User: The target is Protein ApaG, with this sequence: MSALDNSIRVEVKTEYIEQQSSPEDEKYLFSYTITIINLGEQAAKLETRHWIITDANGKTSEVQGAGVVGETPTIPPNTAYQYTSGTVLDTPFGIMYGTYGMVSESGEHFNAIIKPFRLATPGLLH
The starting minibinder is: MLDYYASKDKEEALNYLLKLIEKFKPEKIKVIGDIIFLYRGNDQYLIVFKYDKKKKEWYVRGYPLH

Co-folded model of the target and the binder:
């Protein structure tokens, strides 16, 4: 594990999108806004994403792809990159986690860790 | 910026929906109720096409997924 793995901080804010969900069809739309903060001394380019998504039935989905929202941003030191995307679960709650594949300006490949976060409809929060 | 369009005229909202589909160039489309999933390789896009009873308008709203 390189020091570069700890140079990127990932923060997540989620929202249940009620008007675009369909509980009758067991489709629950959540948005997530990701803030990727570069605390290191080198610029880092986001090249790939890897998501693991688990719903309340234990069904797991895996997504891997290039970039995020059609971009492969380079994030300078002491700056952040923010984007919003979403997912549709078959249950009113679930968990997401994963990694971003990064490349430093010196050419080193490393992962930025996305810690597990919950997706839940408001009715489940008491 | 989210893709969004609303109109009292259903045909205008439908034309916007079709433009989103043409722009994304999906390899596969799946429809569940008011929800339209577009797939292209490892990329996914969501479109919702619904009538808003309060505003009396048809709307189309798009989100990139994952």
């Amino acid at each position: 594990m390189s020091a570069l793995d700890n140079s990127i901080r990932v923060e997540v804010k989620t929202e249940y999108i009620e008007q675009q969900s369909s509980p009758e069809d067991e489709k629950y739309l959540f948005s997530y806004t990701i803030t990727i903060i570069n605390l290191g001394e080198q610029a880092a380019k986001l090249e790939t994403r890897h998501w693991i998504i688990t719903d309340a039935n234990g069904k797991t989905s895996e997504v891997q792809g290039a970039g995020v929202v059609g971009e492969t941003p380079t994030i300078p030191p002491n700056t952040a990159y923010q984007y919003t995307s979403g997912t549709v679960l078959d249950t009113p709650f679930g968990i997401m986690y994963g990694t971003y594949g990064m490349v430093s300006e010196s050419g080193e490949h490393f992962n930025a860790i996305i810690k597990p976060f919950r997706l839940a409809t408001p009715g489940l929060l008491h | 910026m989210l893709d969004y369009y609303a109109s009292k005229d259903k045909e205008e909202a439908l034309n916007y929906l079709l433009k989103l589909i043409e722009k994304f160039k999906p390899e596969k489309i799946k429809v569940i109720g008011d929800i339209i999933f577009l797939y292209r390789g490892n990329d996914q896009y969501l479109i919702v096409f619904k009538y808003d009873k309060k505003k009396k308008e048809w709307y189309v709203r798009g989100y990139p997924l994952h």

Expert: The structures and binding changes all come from a computational model assessing predicted interfaces, not from measurement.

User: What does P64K do to the binder in the first trial?

Expert: The predicted effect is strongly negative. P64, in the binder's fifth strand, rests against target V69, and its backbone hydrogen-bonds to target S85 and G86. With lysine, the binder cannot be placed reliably. A long, charged side chain may not fit here. The start remains the running best.

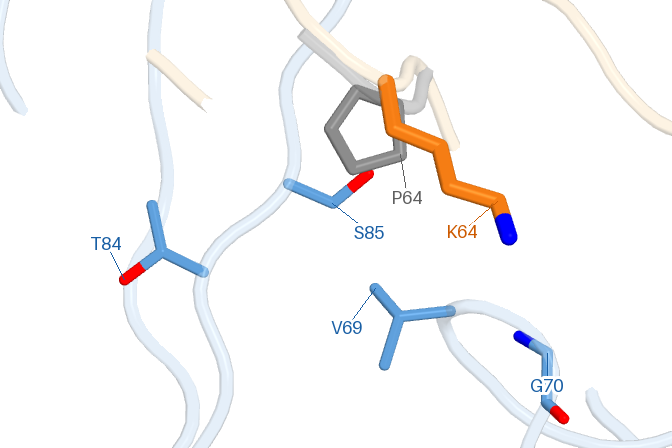
P64K is shown with the old side chain gray, the new one orange, and target V69, G70, T84 and S85 blue. Throughout, dashed lines are the polar contacts of just the one model drawn; some don't hold up in repeat predictions, and the text doesn't count them.

User: What about R61H, on the same strand?

Expert: It ranks better and becomes the running best. Arginine lies against target Q20, and histidine keeps that contact while adding a hydrogen bond to it. The benefit could come from that bond or simply from removing a long, positive side chain.

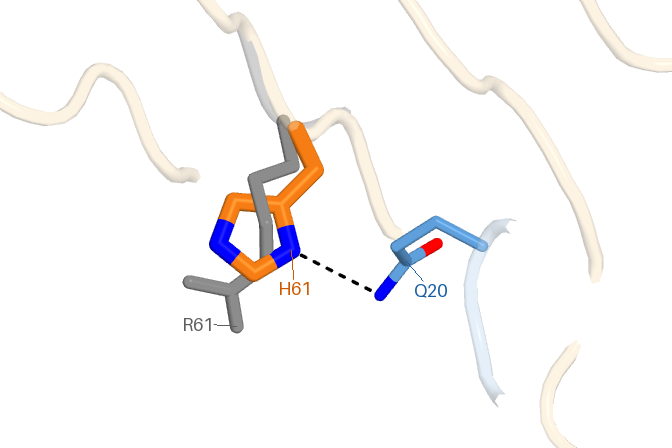
R61H is shown beside target Q20.

User: With H61 in place, how does L46M fare?

Expert: The modelled interaction gets weaker, so L46 stays. Both side chains reach from the fourth strand to target L29 and V88, so the contacts do not explain the drop. Branched leucine may fit this hydrophobic patch more snugly than flexible methionine.

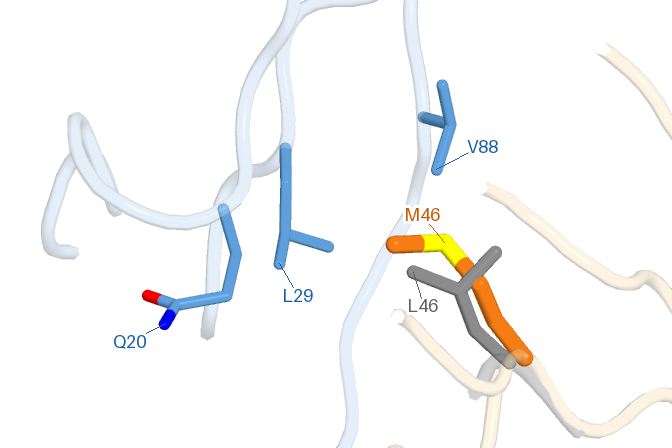
L46M appears with target Q20, L29 and V88.

User: And the mutation I35M?

Expert: The predicted effect is positive, and M35 joins H61 in the running best. Isoleucine, in the third strand, touches target K27, while methionine also reaches target V88. That extra hydrophobic reach plausibly outweighs the contacts lost between binder I32 and target D25, and between binder L46 and target V88.

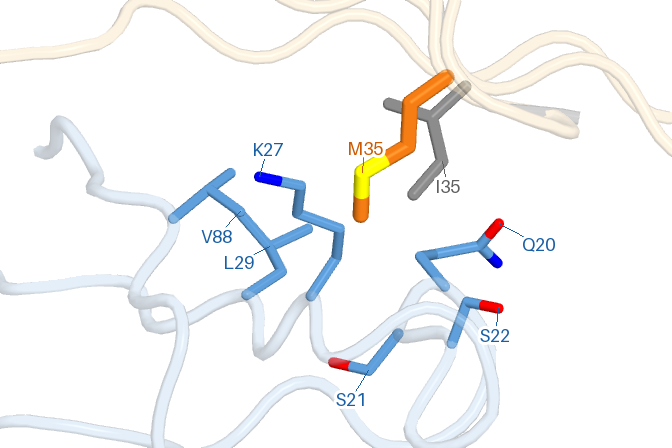
I35M is drawn with nearby target residues, including K27, L29 and V88.

User: What happens with H66N, at the binder's C-terminus?

Expert: It ranks about the same, and H66 is kept. Asparagine preserves the backbone hydrogen bonds to target R49 and G86, the contact with V63 and the hydrogen bond to T87. It gives up backbone bonds to target Y32, W51 and S85 and the packing against T87, while binder I32 regains target D25. Some of histidine's network therefore seems dispensable.

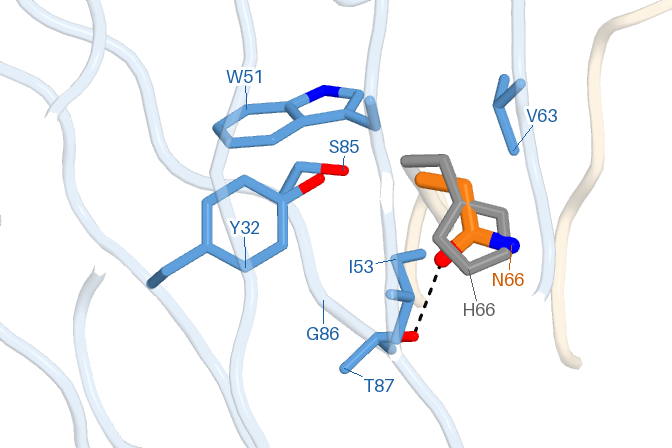
H66N sits among target Y32, W51, V63, S85, G86 and T87.

User: How does Y63R compare with the running best?

Expert: It ranks far worse and is dropped. Y63, in the fifth strand, lies against target Q20 and L29, whereas the arginine variant yields no trustworthy arrangement of the complex. One possible cause is the cost of bringing a positive charge next to hydrophobic L29.

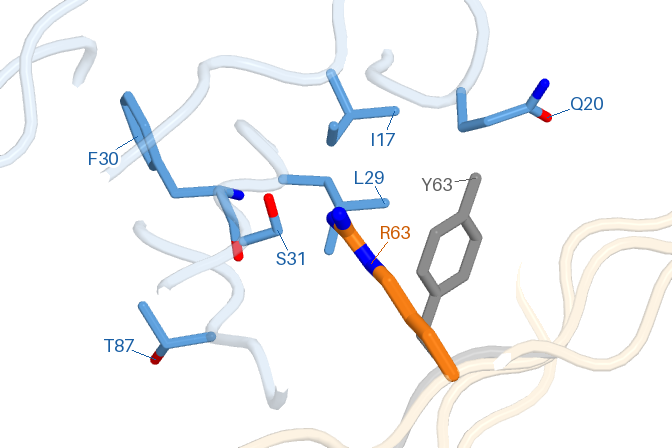
Y63R is laid onto the earlier design's pose, near target I17, Q20, L29 and T87.

User: What does Y59E do?

Expert: The modelled interaction gets stronger, so the running best now carries E59, M35 and H61. Neither tyrosine nor glutamate at this fifth-strand position makes lasting contact with the target. Elsewhere, binder I32 regains target D25 and binder K50 gains a hydrogen bond to target Q20. The effect is presumably indirect, perhaps through overall charge or a small shift of the sheet.

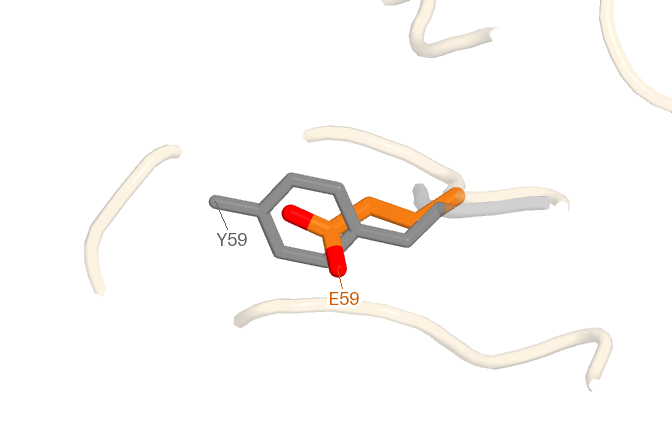
Y59E is shown with no target residue close enough to draw.

User: How does the trial of N42L turn out?

Expert: Its predicted effect is negative, and N42 stays. This loop asparagine touches target Q64 and hydrogen-bonds to that residue's backbone, while its own backbone bonds to target R49. Leucine rests against target Q64 and G65 without those bonds, although binder H66 gains contact with target I53. The site seems to suit a small polar side chain better than a greasy one.

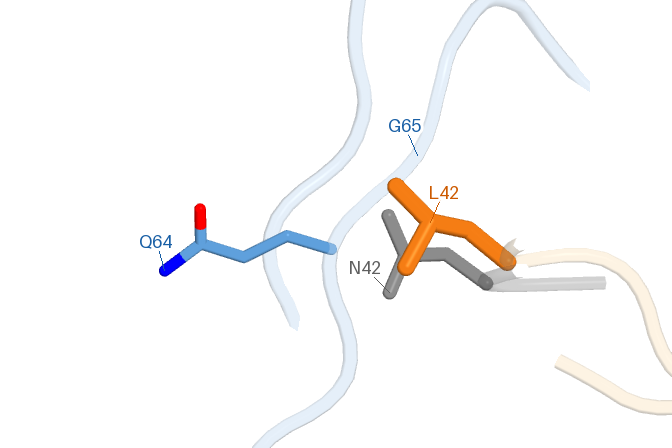
N42L appears beside target Q64 and G65.

User: Back at position 64, what about P64N?

Expert: The predicted effect is neutral, so proline remains. Asparagine reproduces the contact with target V69 and the backbone bonds to S85 and G86, though binder K50 loses its bond to target Q20. Proline's ring is apparently not required, which suggests that the trouble with P64K lies in lysine's length or charge.

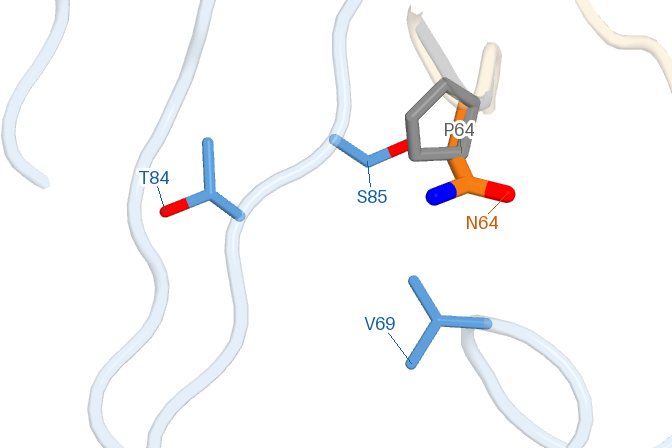
P64N is drawn with target V69, T84 and S85.

User: What comes of G33Y?

Expert: It ranks worse and is not carried forward. The loop glycine only grazes target D25, while tyrosine settles against it. Binder N42 also picks up target G65, but binder I32 loses target D25 and binder L65 loses target V88. The bulky ring may displace its neighbours, or the loop may need glycine's backbone freedom.

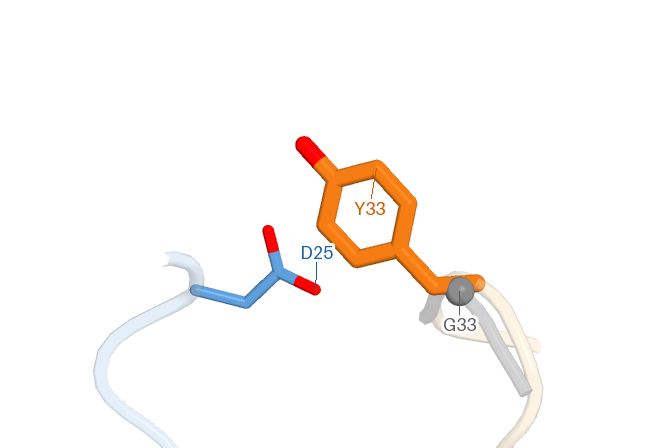
G33Y is shown next to target D25.

User: And H61S?

Expert: The modelled interaction is essentially unchanged, and H61 stays. Serine only brushes target Q20, without histidine's hydrogen bond. The contact of binder I32 with target D25 and the bond from binder K50 to target Q20 also disappear. Since serine does about as well, the gain from R61H may owe more to removing arginine than to adding a hydrogen bond.

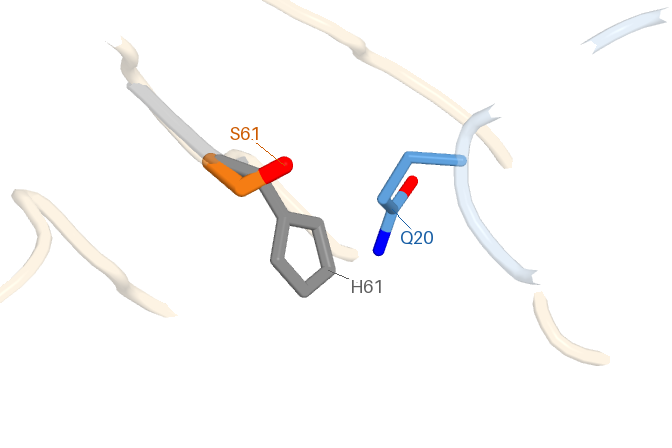
H61S appears with target Q20.

User: What does the mutation Y63V do?

Expert: It ranks level with the running best, which keeps Y63. Valine gives up tyrosine's contacts with target Q20 and L29 and only skims S85 and G86, while binder K50 loses its bond to target Q20. The aromatic ring thus looks optional, and Y63R more likely suffers from what arginine introduces.

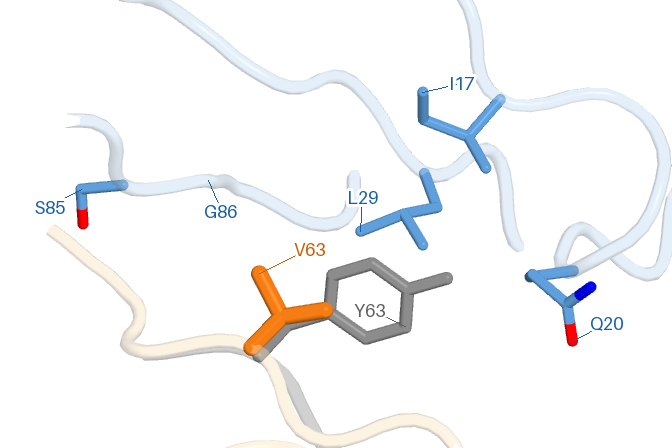
Y63V is drawn among target I17, Q20, L29, S85 and G86.

User: How about valine at the terminus, H66V?

Expert: There is little predicted change, so H66 remains. Valine still sits against target V63 and T87, with backbone bonds to R49, S85 and G86. The hydrogen bonds to target Y32, W51 and T87 go, and binder Y63 gains contact with target I17. This position seems to work largely through its backbone and modest packing.

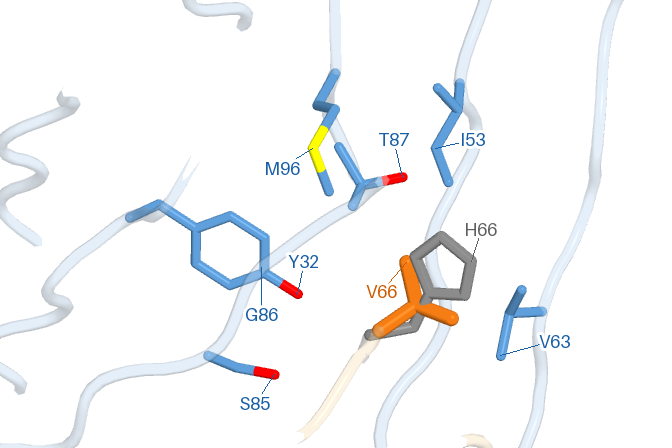
H66V is shown with target residues including Y32, I53, V63, G86 and T87.

User: And H66D?

Expert: The modelled interaction gets weaker, and the mutation is set aside. Aspartate forms a salt bridge with target R49 and bonds to the backbone of V69, but abandons V63, T87 and the backbone pairing with G86. Binder L65 also loses target T87 and V88. The charge probably draws the terminus toward R49 and out of the arrangement that histidine, asparagine and valine share, so a new salt bridge can cost more than it brings.

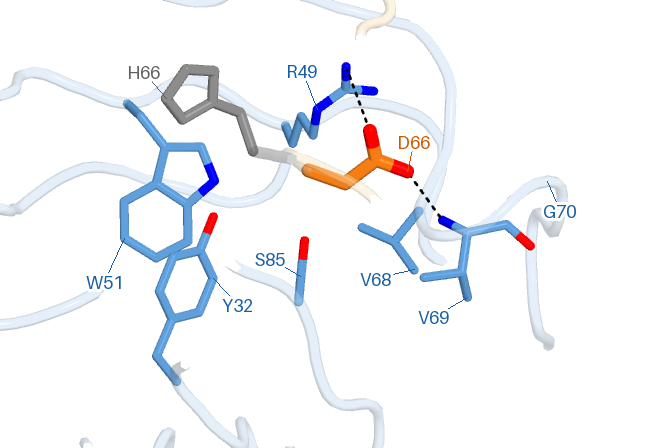
H66D appears with target Y32, R49, W51, V69 and S85.

User: What is the result for K50Q?

Expert: The ranking hardly moves, and K50 is retained. From the fourth strand, glutamine hydrogen-bonds to target Q20 and the backbone of Q19, just as lysine does, and binder Y63 gains a bond to Q20. A hydrogen-bond donor appears sufficient here, with or without a charge.

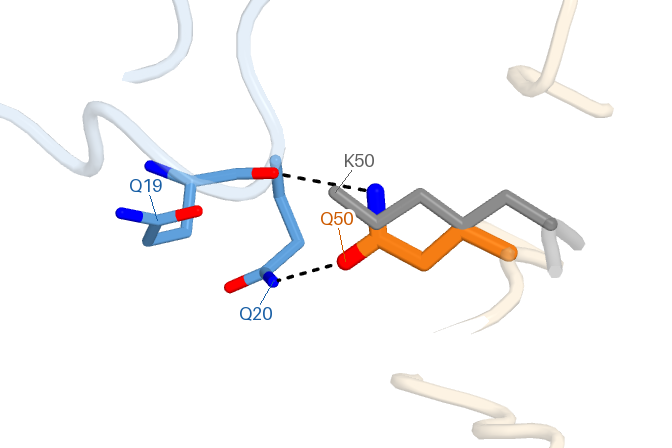
K50Q is drawn beside target Q19 and Q20.

User: How does N42D fare?

Expert: Its predicted effect is neutral, leaving N42 in place. Aspartate keeps the backbone bond to target R49 and the contact with Q64, adds G65, and loses the bond to the Q64 backbone. Taken with N42L, this suggests that small size and polarity matter more than that particular bond.

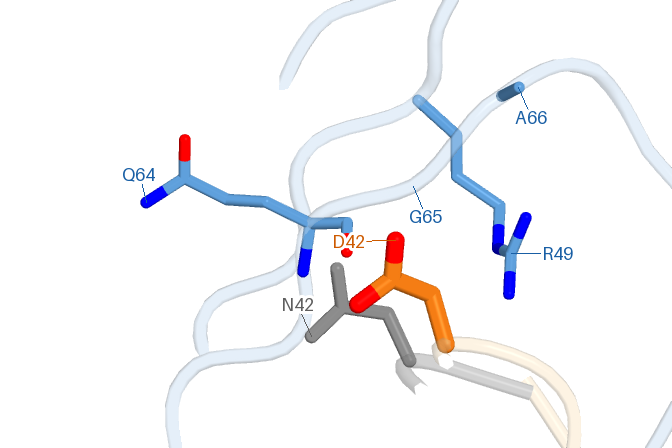
N42D is shown with target R49, Q64, G65 and A66.

User: What happens with L65H?

Expert: The predicted effect is large and negative, so L65 stays. Leucine, in the binder's terminal loop, lies along target G86, T87 and V88. With histidine, no dependable placement of the binder emerges. A flat, polar ring may be a poor match for a space that accommodates an aliphatic side chain.

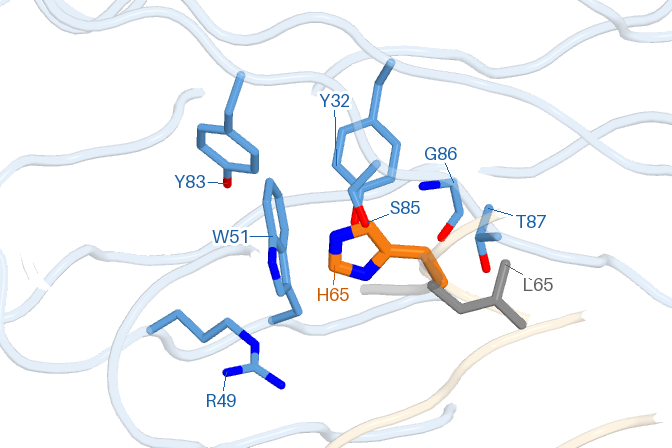
L65H is laid onto the earlier design's pose, with target residues including Y32, R49, S85, G86 and T87.

User: What about D43E?

Expert: The modelled interaction holds steady, and D43 is kept. Either acid forms a salt bridge from the fourth strand to target R49, so the extra length seems tolerable while the charge is preserved. Binder N42 loses its backbone bond to R49 at no evident cost.

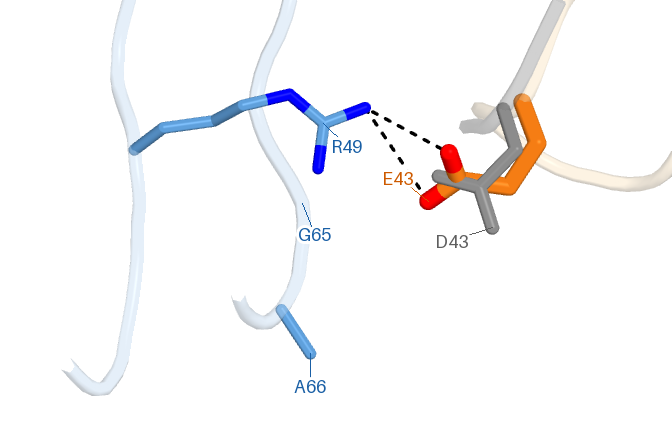
D43E appears beside target R49, G65 and A66.

User: And L65F?

Expert: It ranks far worse, and the running best is unchanged. Like leucine, phenylalanine touches target G86, T87 and V88, and it adds a backbone bond to S85. The losses lie elsewhere: binder I32 leaves target D25, binder K50 loses its bond to target Q20, and binder H66 loses its backbone bond to target Y32. Other trials tolerate each of these, so they hardly explain so large a drop. Together with L65H, the result suggests that a rigid ring fits poorly here.

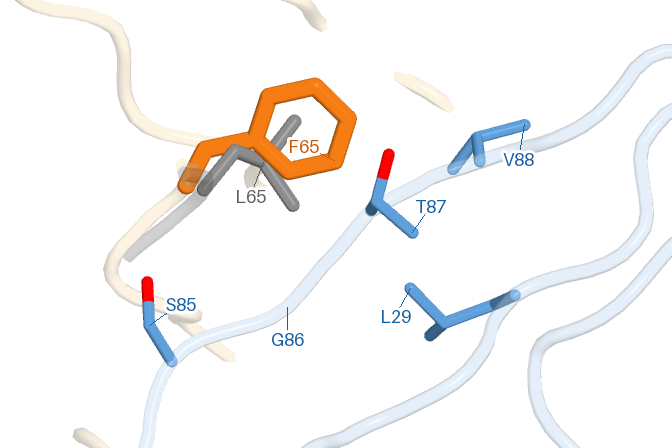
L65F is drawn with target L29, S85, G86, T87 and V88.

User: Which design is best overall?

Expert: The one carrying I35M, Y59E and R61H. It ranks far better than the start, and its interface is predicted with confidence. Its sequence is: MLDYYASKDKEEALNYLLKLIEKFKPEKIKVIGDMIFLYRGNDQYLIVFKYDKKKKEWEVHGYPLH

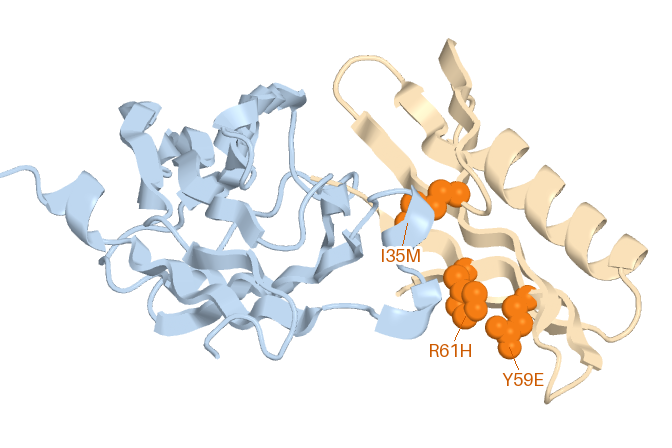
The whole final complex shows the target in pale blue and the binder in pale orange, with the side chains from I35M, Y59E and R61H as orange spheres.

User: What does this target want from a binder?

Expert: The predictions favor a binder whose residues 64 to 66 run along target S85 to V88, pairing backbone to backbone with G86. Leucine is strongly preferred at binder position 65 over either ring tried. Position 64 accepts proline or asparagine, and position 66 accepts histidine, asparagine or valine, all of which preserve that pairing.

Around target L29 and V88, the predictions favor hydrophobic side chains of a particular shape, with methionine at binder position 35 and leucine at 46. Near target R49 and Q64, they favor a small polar residue at binder position 42, with either acid at 43. Facing target Q19 and Q20, lysine or glutamine serves at binder position 50, and histidine or serine is preferable to arginine at 61. Glutamate is favored over tyrosine at 59, despite having no steady contact. Binder I32, F37 and V48 also touch the target, but no trial tests them.

The largest predicted penalties come from lysine at 64, arginine at 63, and histidine or phenylalanine at 65. Aspartate at 66, leucine at 42, methionine at 46 and tyrosine in place of G33 are also best avoided. Several of these make new contacts and still rank worse, so an added contact is best judged alongside what it disturbs.